User: The target is 8-oxo-dGTP diphosphatase from unclassified Gammaproteobacteria.

Target sequence: MSWELQLIHVIVGILANSEGKLLITQRPPDKPYAGYWEFPGGKVELDEDPRAALARELKEELGINVLVAESWQQCTHAYPDKTVFLDVWKVTQYQGRPQGREGQELRWVLPGEIKRMHILEGNYQLIERLVAASLCGVGC

Starting minibinder: SMSEKEEMKKAMEEAYEFMEGVVEEVEKSGNKKNLIIAKRARKLMKKELEKNPDEFFKLYKEYKKKGYLSSKLNVRLFQKFLEEAKKELEEEEQ

Predicted complex (target, then binder):
Amino acid sequence: MSWELQLIHVIVGILANSEGKLLITQRPPDKPYAGYWEFPGGKVELDEDPRAALARELKEELGINVLVAESWQQCTHAYPDKTVFLDVWKVTQYQGRPQGREGQELRWVLPGEIKRMHILEGNYQLIERLVAASLCGVGC
Amino acid sequence: SMSEKEEMKKAMEEAYEFMEGVVEEVEKSGNKKNLIIAKRARKLMKKELEKNPDEFFKLYKEYKKKGYLSSKLNVRLFQKFLEEAKKELEEEEQ
Repeated sequence: MSWELQLIHVIVGILANSEGKLLITQRPPDKPYAGYWEFPGGKVELDEDPRAALARELKEELGINVLVAESWQQCTHAYPDKTVFLDVWKVTQYQGRPQGREGQELRWVLPGEIKRMHILEGNYQLIERLVAASLCGVGC
Repeated sequence: SMSEKEEMKKAMEEAYEFMEGVVEEVEKSGNKKNLIIAKRARKLMKKELEKNPDEFFKLYKEYKKKGYLSSKLNVRLFQKFLEEAKKELEEEEQ
């Protein structure tokens, strides 16, 4: 048996509206894990800065121009065929109205409600952290 | 401002935390072959960082100067040692 393990660097963008709802996207029918929900983002390309990758992916997927984003959290998830390092950024300012430019459906959903959706496993840790952050009031 | 010694210590700590995080998630996955590879890569990377800390810190500063985050360097290094781990394990199987 061959020894194979890939580590993939993925950036993820967290967009929140004034109601505390987060933007999630549904994978289109012609991709692996079709129908699963996830936060927008994608692979960091070779020699690409993660902040630049975030801007590029959100422009391609959502049609928005990222103005201000802050690194927030990082987590790792191991799938059977690859391991993903999630580099999570809060997008606090952008231009444009998010639209599913690659055929994906978009929803604005409260963190607690996201847990009940058909979510990619690699996003479970992130969702738990987002739920914890939304329940933590002033002084956290 | 942070001294170079303090910054180097932080960079090393971040690299160790990164490696441990990857191995932990691979362990949770239950894939025993992937865990063996990940642990070997961690061993190789730790050995290199401990043997050549100044070279690691030079790379860290070069990435920072170009505007890259330390996570970019740590991912790149671990990917390199995954390839080395694969080669070692294949040789051990003959």

Every structure and outcome here is a computed prediction, with nothing measured in a lab.

Is binding enhanced by the binder mutation L69F?

Expert: Yes, predicted binding is enhanced, making this the current lead. In a binder loop, leucine touches target P50 and W89, while phenylalanine keeps only W89. An aromatic partner may suit that tryptophan better.

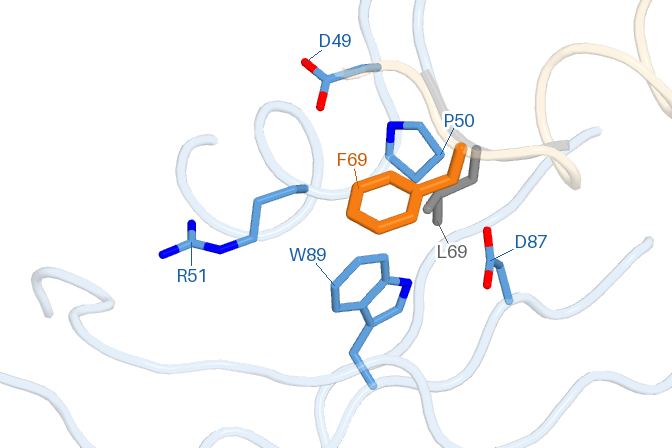
L69F near target P50 and W89, with the old side chain gray, the new one orange and target residues blue. Each close-up shows one of several predicted models, with close polar atoms joined by dashes; the description keeps to bonds found in a majority of the models.

User: Does the N34Y mutant hold onto the target as well?

Expert: No, it is predicted to hold on far less well. This helix 2 position still meets target L5 and adds a hydrogen bond to the E4 backbone, but binder K33 loses target M1 and S2. The large ring may displace its neighbors.

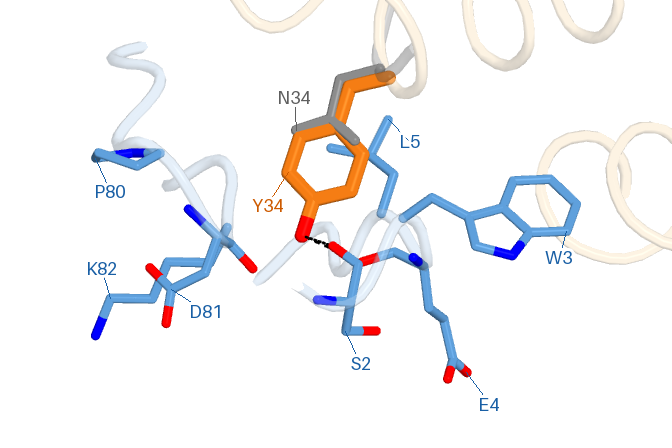
N34Y beside target E4, L5 and P80.

User: How would you describe the impact of F69V with Q79I?

Expert: Strongly negative, the prediction says. Valine gives up target W89, and isoleucine in helix 4 touches target L7 but cannot make glutamine's hydrogen bond to its backbone. Either loss could matter.

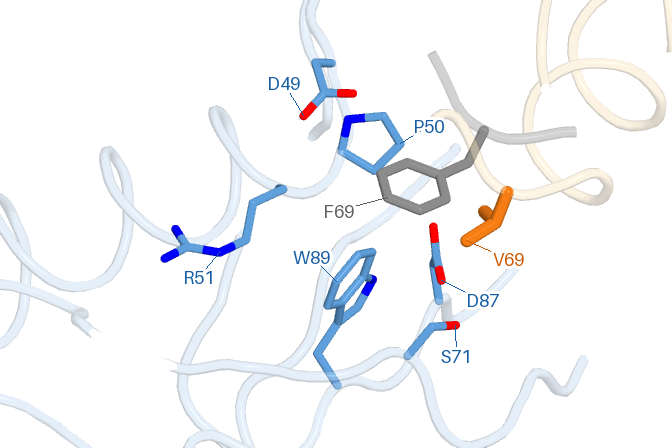
F69V with target P50, S71 and W89.

User: Is binding preserved in the E93Q mutant?

Expert: Yes, essentially preserved in the model, so the current lead stays. Near the end of helix 4, both side chains touch and hydrogen-bond to target W3, suggesting the charge is dispensable.

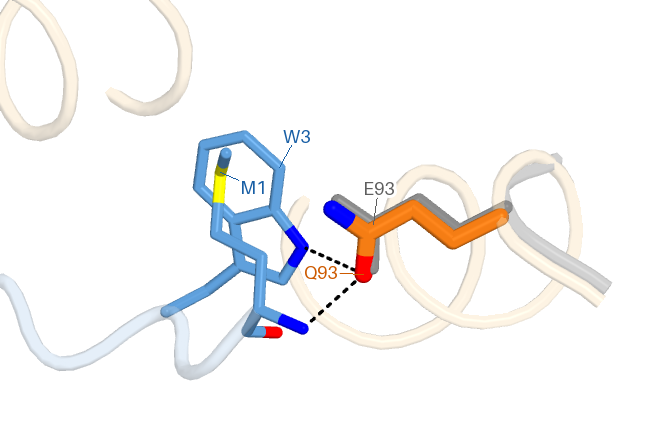
E93Q beside target M1 and W3.

User: Does F78Y enhance binding?

Expert: No, computed binding is essentially unaltered. Either ring rests against target L7 from helix 4, and the added hydroxyl finds no partner on the target.

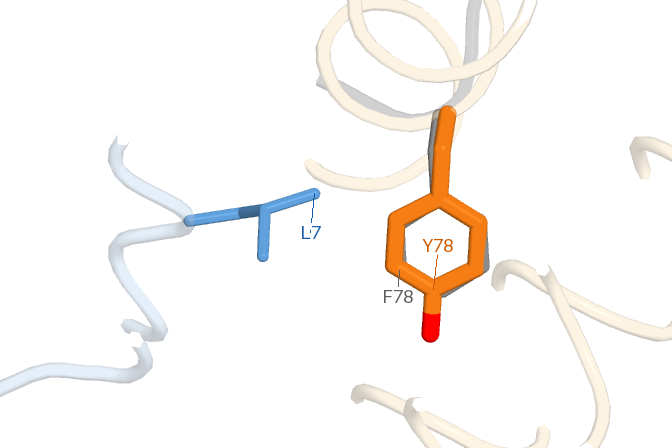
F78Y next to target L7.

User: With G21N and N34W, does the binder hold on as well as before?

Expert: No, its predicted hold is far weaker. Position 21 in helix 1 only grazes target T76 either way. Tryptophan reaches target E4, D81 and K82, while binder K33 again loses M1 and S2. The resemblance to N34Y suggests crowding, though neither mutation is tested alone.

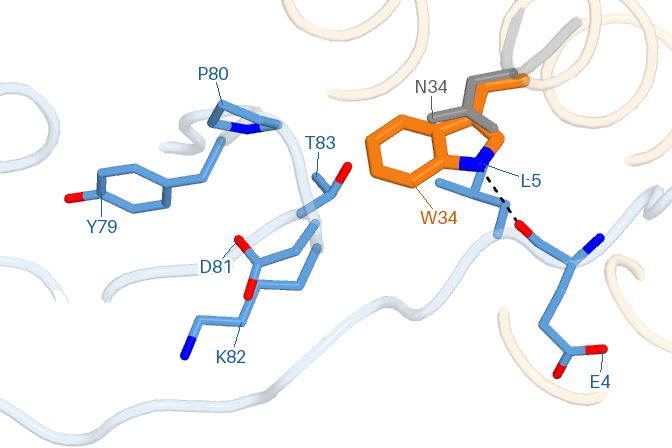
N34W among target E4, L5, D81 and K82.

User: What is the impact of V75I plus L89V?

Expert: Most likely very negative, as the model cannot place this binder reliably. In the current lead's helix 4, V75 lies against target H9 and F85, and L89 against W3. Without a trustworthy structure, contacts cannot explain the drop.

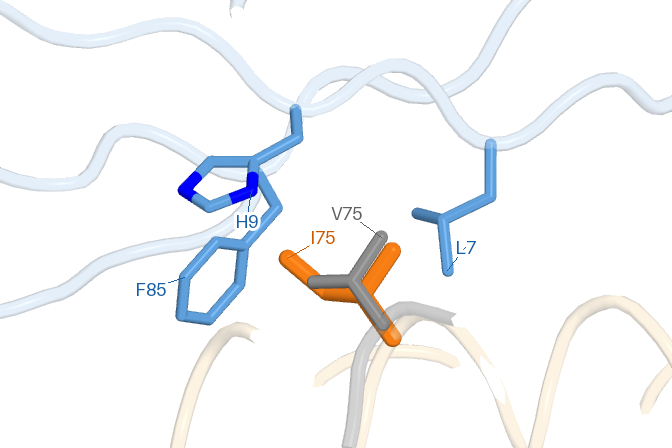
V75I with target L7, H9 and F85.

User: Is binding preserved with N34S?

Expert: Yes, predicted binding is essentially preserved, and the current lead keeps N34. Serine only brushes target E4 and L5, while binder V26 picks up L5. Binder K33 loses target M1 and S2 here too, so that loss alone cannot explain the aromatic mutants.

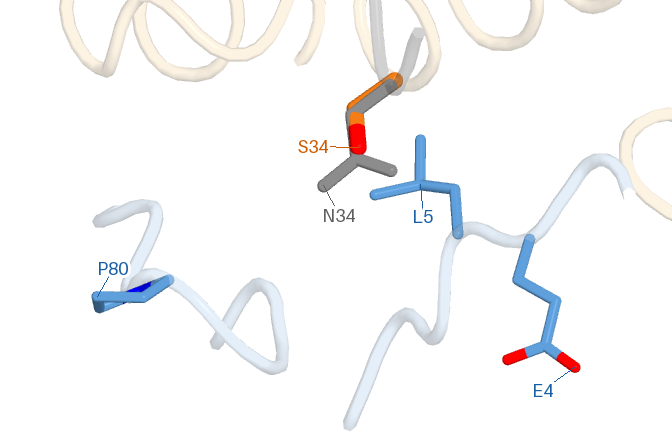
N34S near target E4, L5 and P80.

User: Is binding enhanced by E93H?

Expert: No, it is essentially unaltered in the prediction. Histidine stays against target W3 without glutamate's hydrogen bond, so that bond appears optional too.

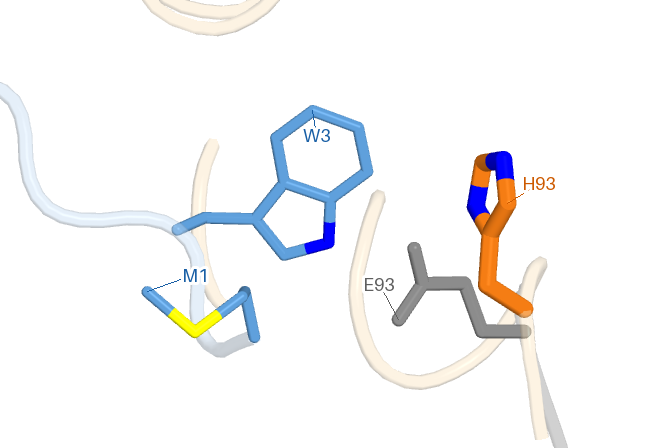
E93H alongside target M1 and W3.

User: Does the K72F mutant still hold on as well?

Expert: Yes, just as well in the model, though it is not carried forward. In helix 4, phenylalanine retains contact with target H9 and P50 but drops lysine's hydrogen bonds to the E45 and L46 backbones. New contacts elsewhere, including binder Y68 bonding to target D49, may compensate.

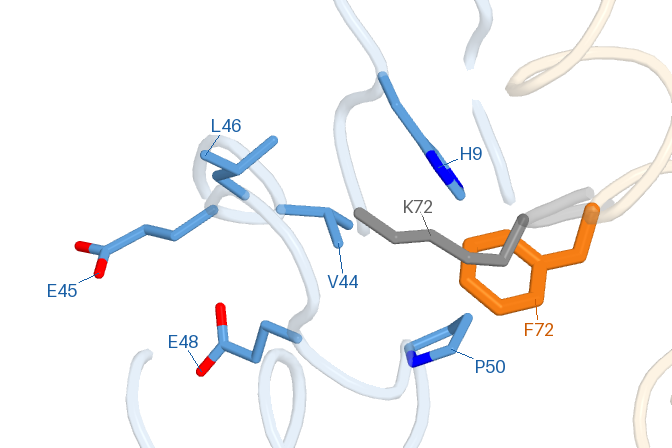
K72F amid target H9, E45, L46 and P50.

User: How would you describe the effect of L82D?

Expert: Sharply negative, by prediction. This helix 4 residue still meets target L5, but the binder shifts position. Pressing a carboxylate against leucine probably costs it water without supplying a polar partner.

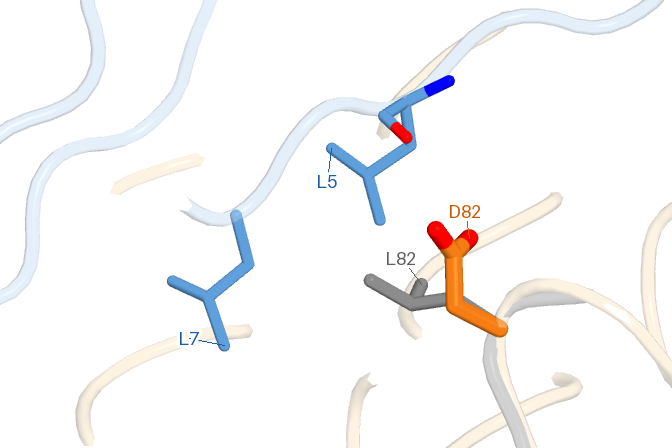
L82D facing target L5 and L7.

User: Does N34L preserve binding?

Expert: No, predicted binding is greatly reduced. Leucine keeps the contact with target L5, but binder K33 loses its bond to target S2, and binder I37 loses E4. Since serine is tolerated and tyrosine is not, the site seems to prefer small, polar residues.

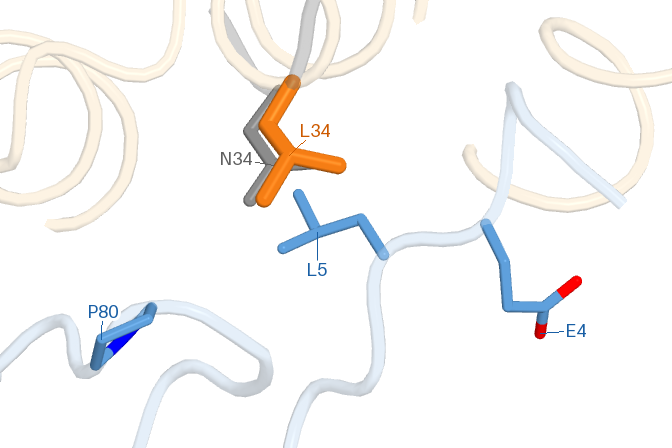
N34L with target E4, L5 and P80.

User: Is binding enhanced by I37V together with L82I?

Expert: Yes, it is predicted to be enhanced, and both join L69F in the current lead. Valine in helix 2 keeps target W3 and L5 while releasing E4, and isoleucine stays on L5. Binder N34 gains a hydrogen bond to the L5 backbone, and binder S29 meets target A78. The pair may fit more snugly, but neither earns the credit alone.

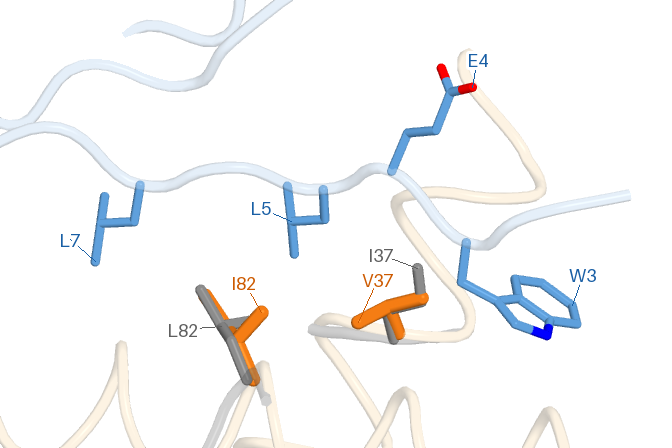
I37V and L82I around target W3, E4, L5 and L7.

User: Does the K86Y mutant hold on as well as that?

Expert: No, it is expected to hold on less well. Lysine in helix 4 runs along target W3, E4 and L5, bonding to the L5 backbone. Tyrosine adds a backbone bond to E4 but lies only against W3, which binder I36 and V37 no longer touch. The lost packing may outweigh the extra bond.

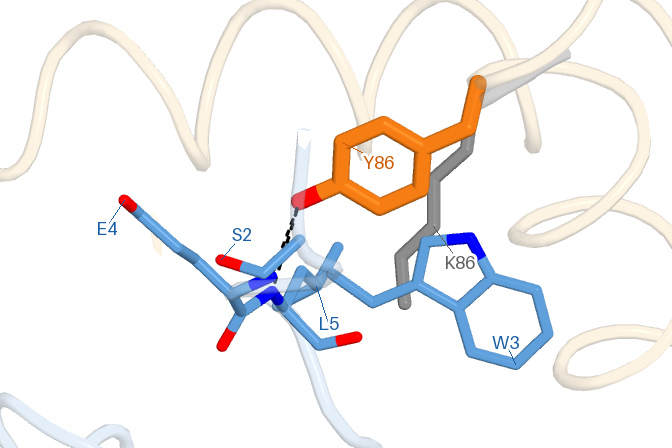
K86Y beside target W3, E4 and L5.

User: What impact does E25L have?

Expert: Positive, according to the prediction, so it enters the current lead. In helix 1, glutamate touches target T76 and H77, whereas leucine touches only T76, whose methyl group may suit it. Farther away, binder K66 gains a salt bridge to target D49, and binder Y68 bonds to D49 and meets P50, so the benefit could be indirect.

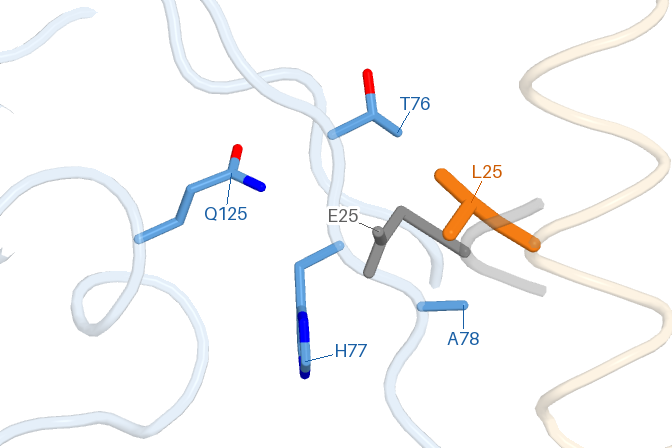
E25L near target T76, H77, A78 and Q125.

User: Is binding preserved in the Y68L mutant?

Expert: No, modelled binding falls steeply. The binder's loop tyrosine spans target D49, P50 and W89 and hydrogen-bonds to D49. Leucine scarcely reaches D49, and binder K66 loses its salt bridge. Both ring and hydroxyl may contribute.

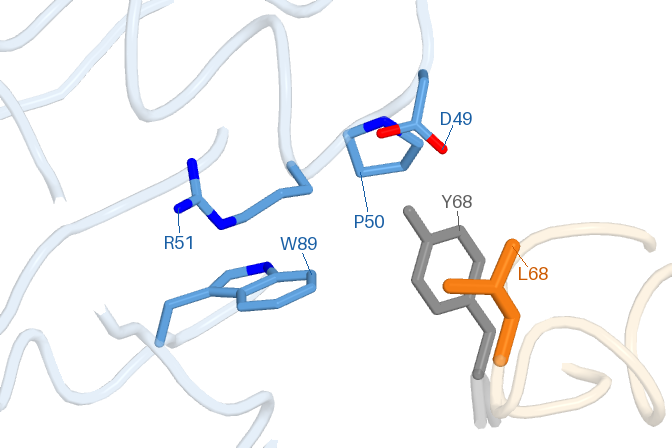
Y68L with target D49, P50 and W89.

User: Which design is best overall, and what does this target want?

Expert: The best carries E25L, I37V, L69F and L82I. It is predicted to bind far better than the start, with a confidently modelled interface.

Final sequence: SMSEKEEMKKAMEEAYEFMEGVVELVEKSGNKKNLIVAKRARKLMKKELEKNPDEFFKLYKEYKKKGYFSSKLNVRLFQKFIEEAKKELEEEEQ

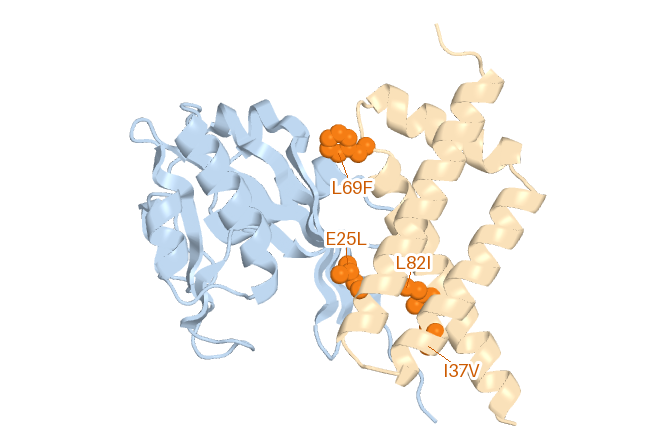
The final complex, with the target pale blue, the binder pale orange and the mutated side chains as orange spheres.

The predictions favor nonpolar cover for target W3, L5 and L7, supplied by binder I36, V37, F78, I82 and L89, with F18 and V75 extending it to target F85. Binder N34, Q79 and K86 add hydrogen bonds to the target backbone at L5 and L7. Around target D49, P50 and W89, the favored binder residues are tyrosine at 68 and phenylalanine at 69, although F69 ends up against target Q74. Basic binder residues K66, K72, R76 and K80 pair with the target's aspartates at 47, 49 and 87.

Elsewhere on the binder, the predictions prefer leucine to glutamate at 25 and a small polar residue at 34, while 72, 78 and 93 tolerate the replacements tried. They disfavor bulky or greasy residues at 34, aspartate at 82, tyrosine at 86 and leucine at 68, as well as the pairs F69V with Q79I and V75I with L89V.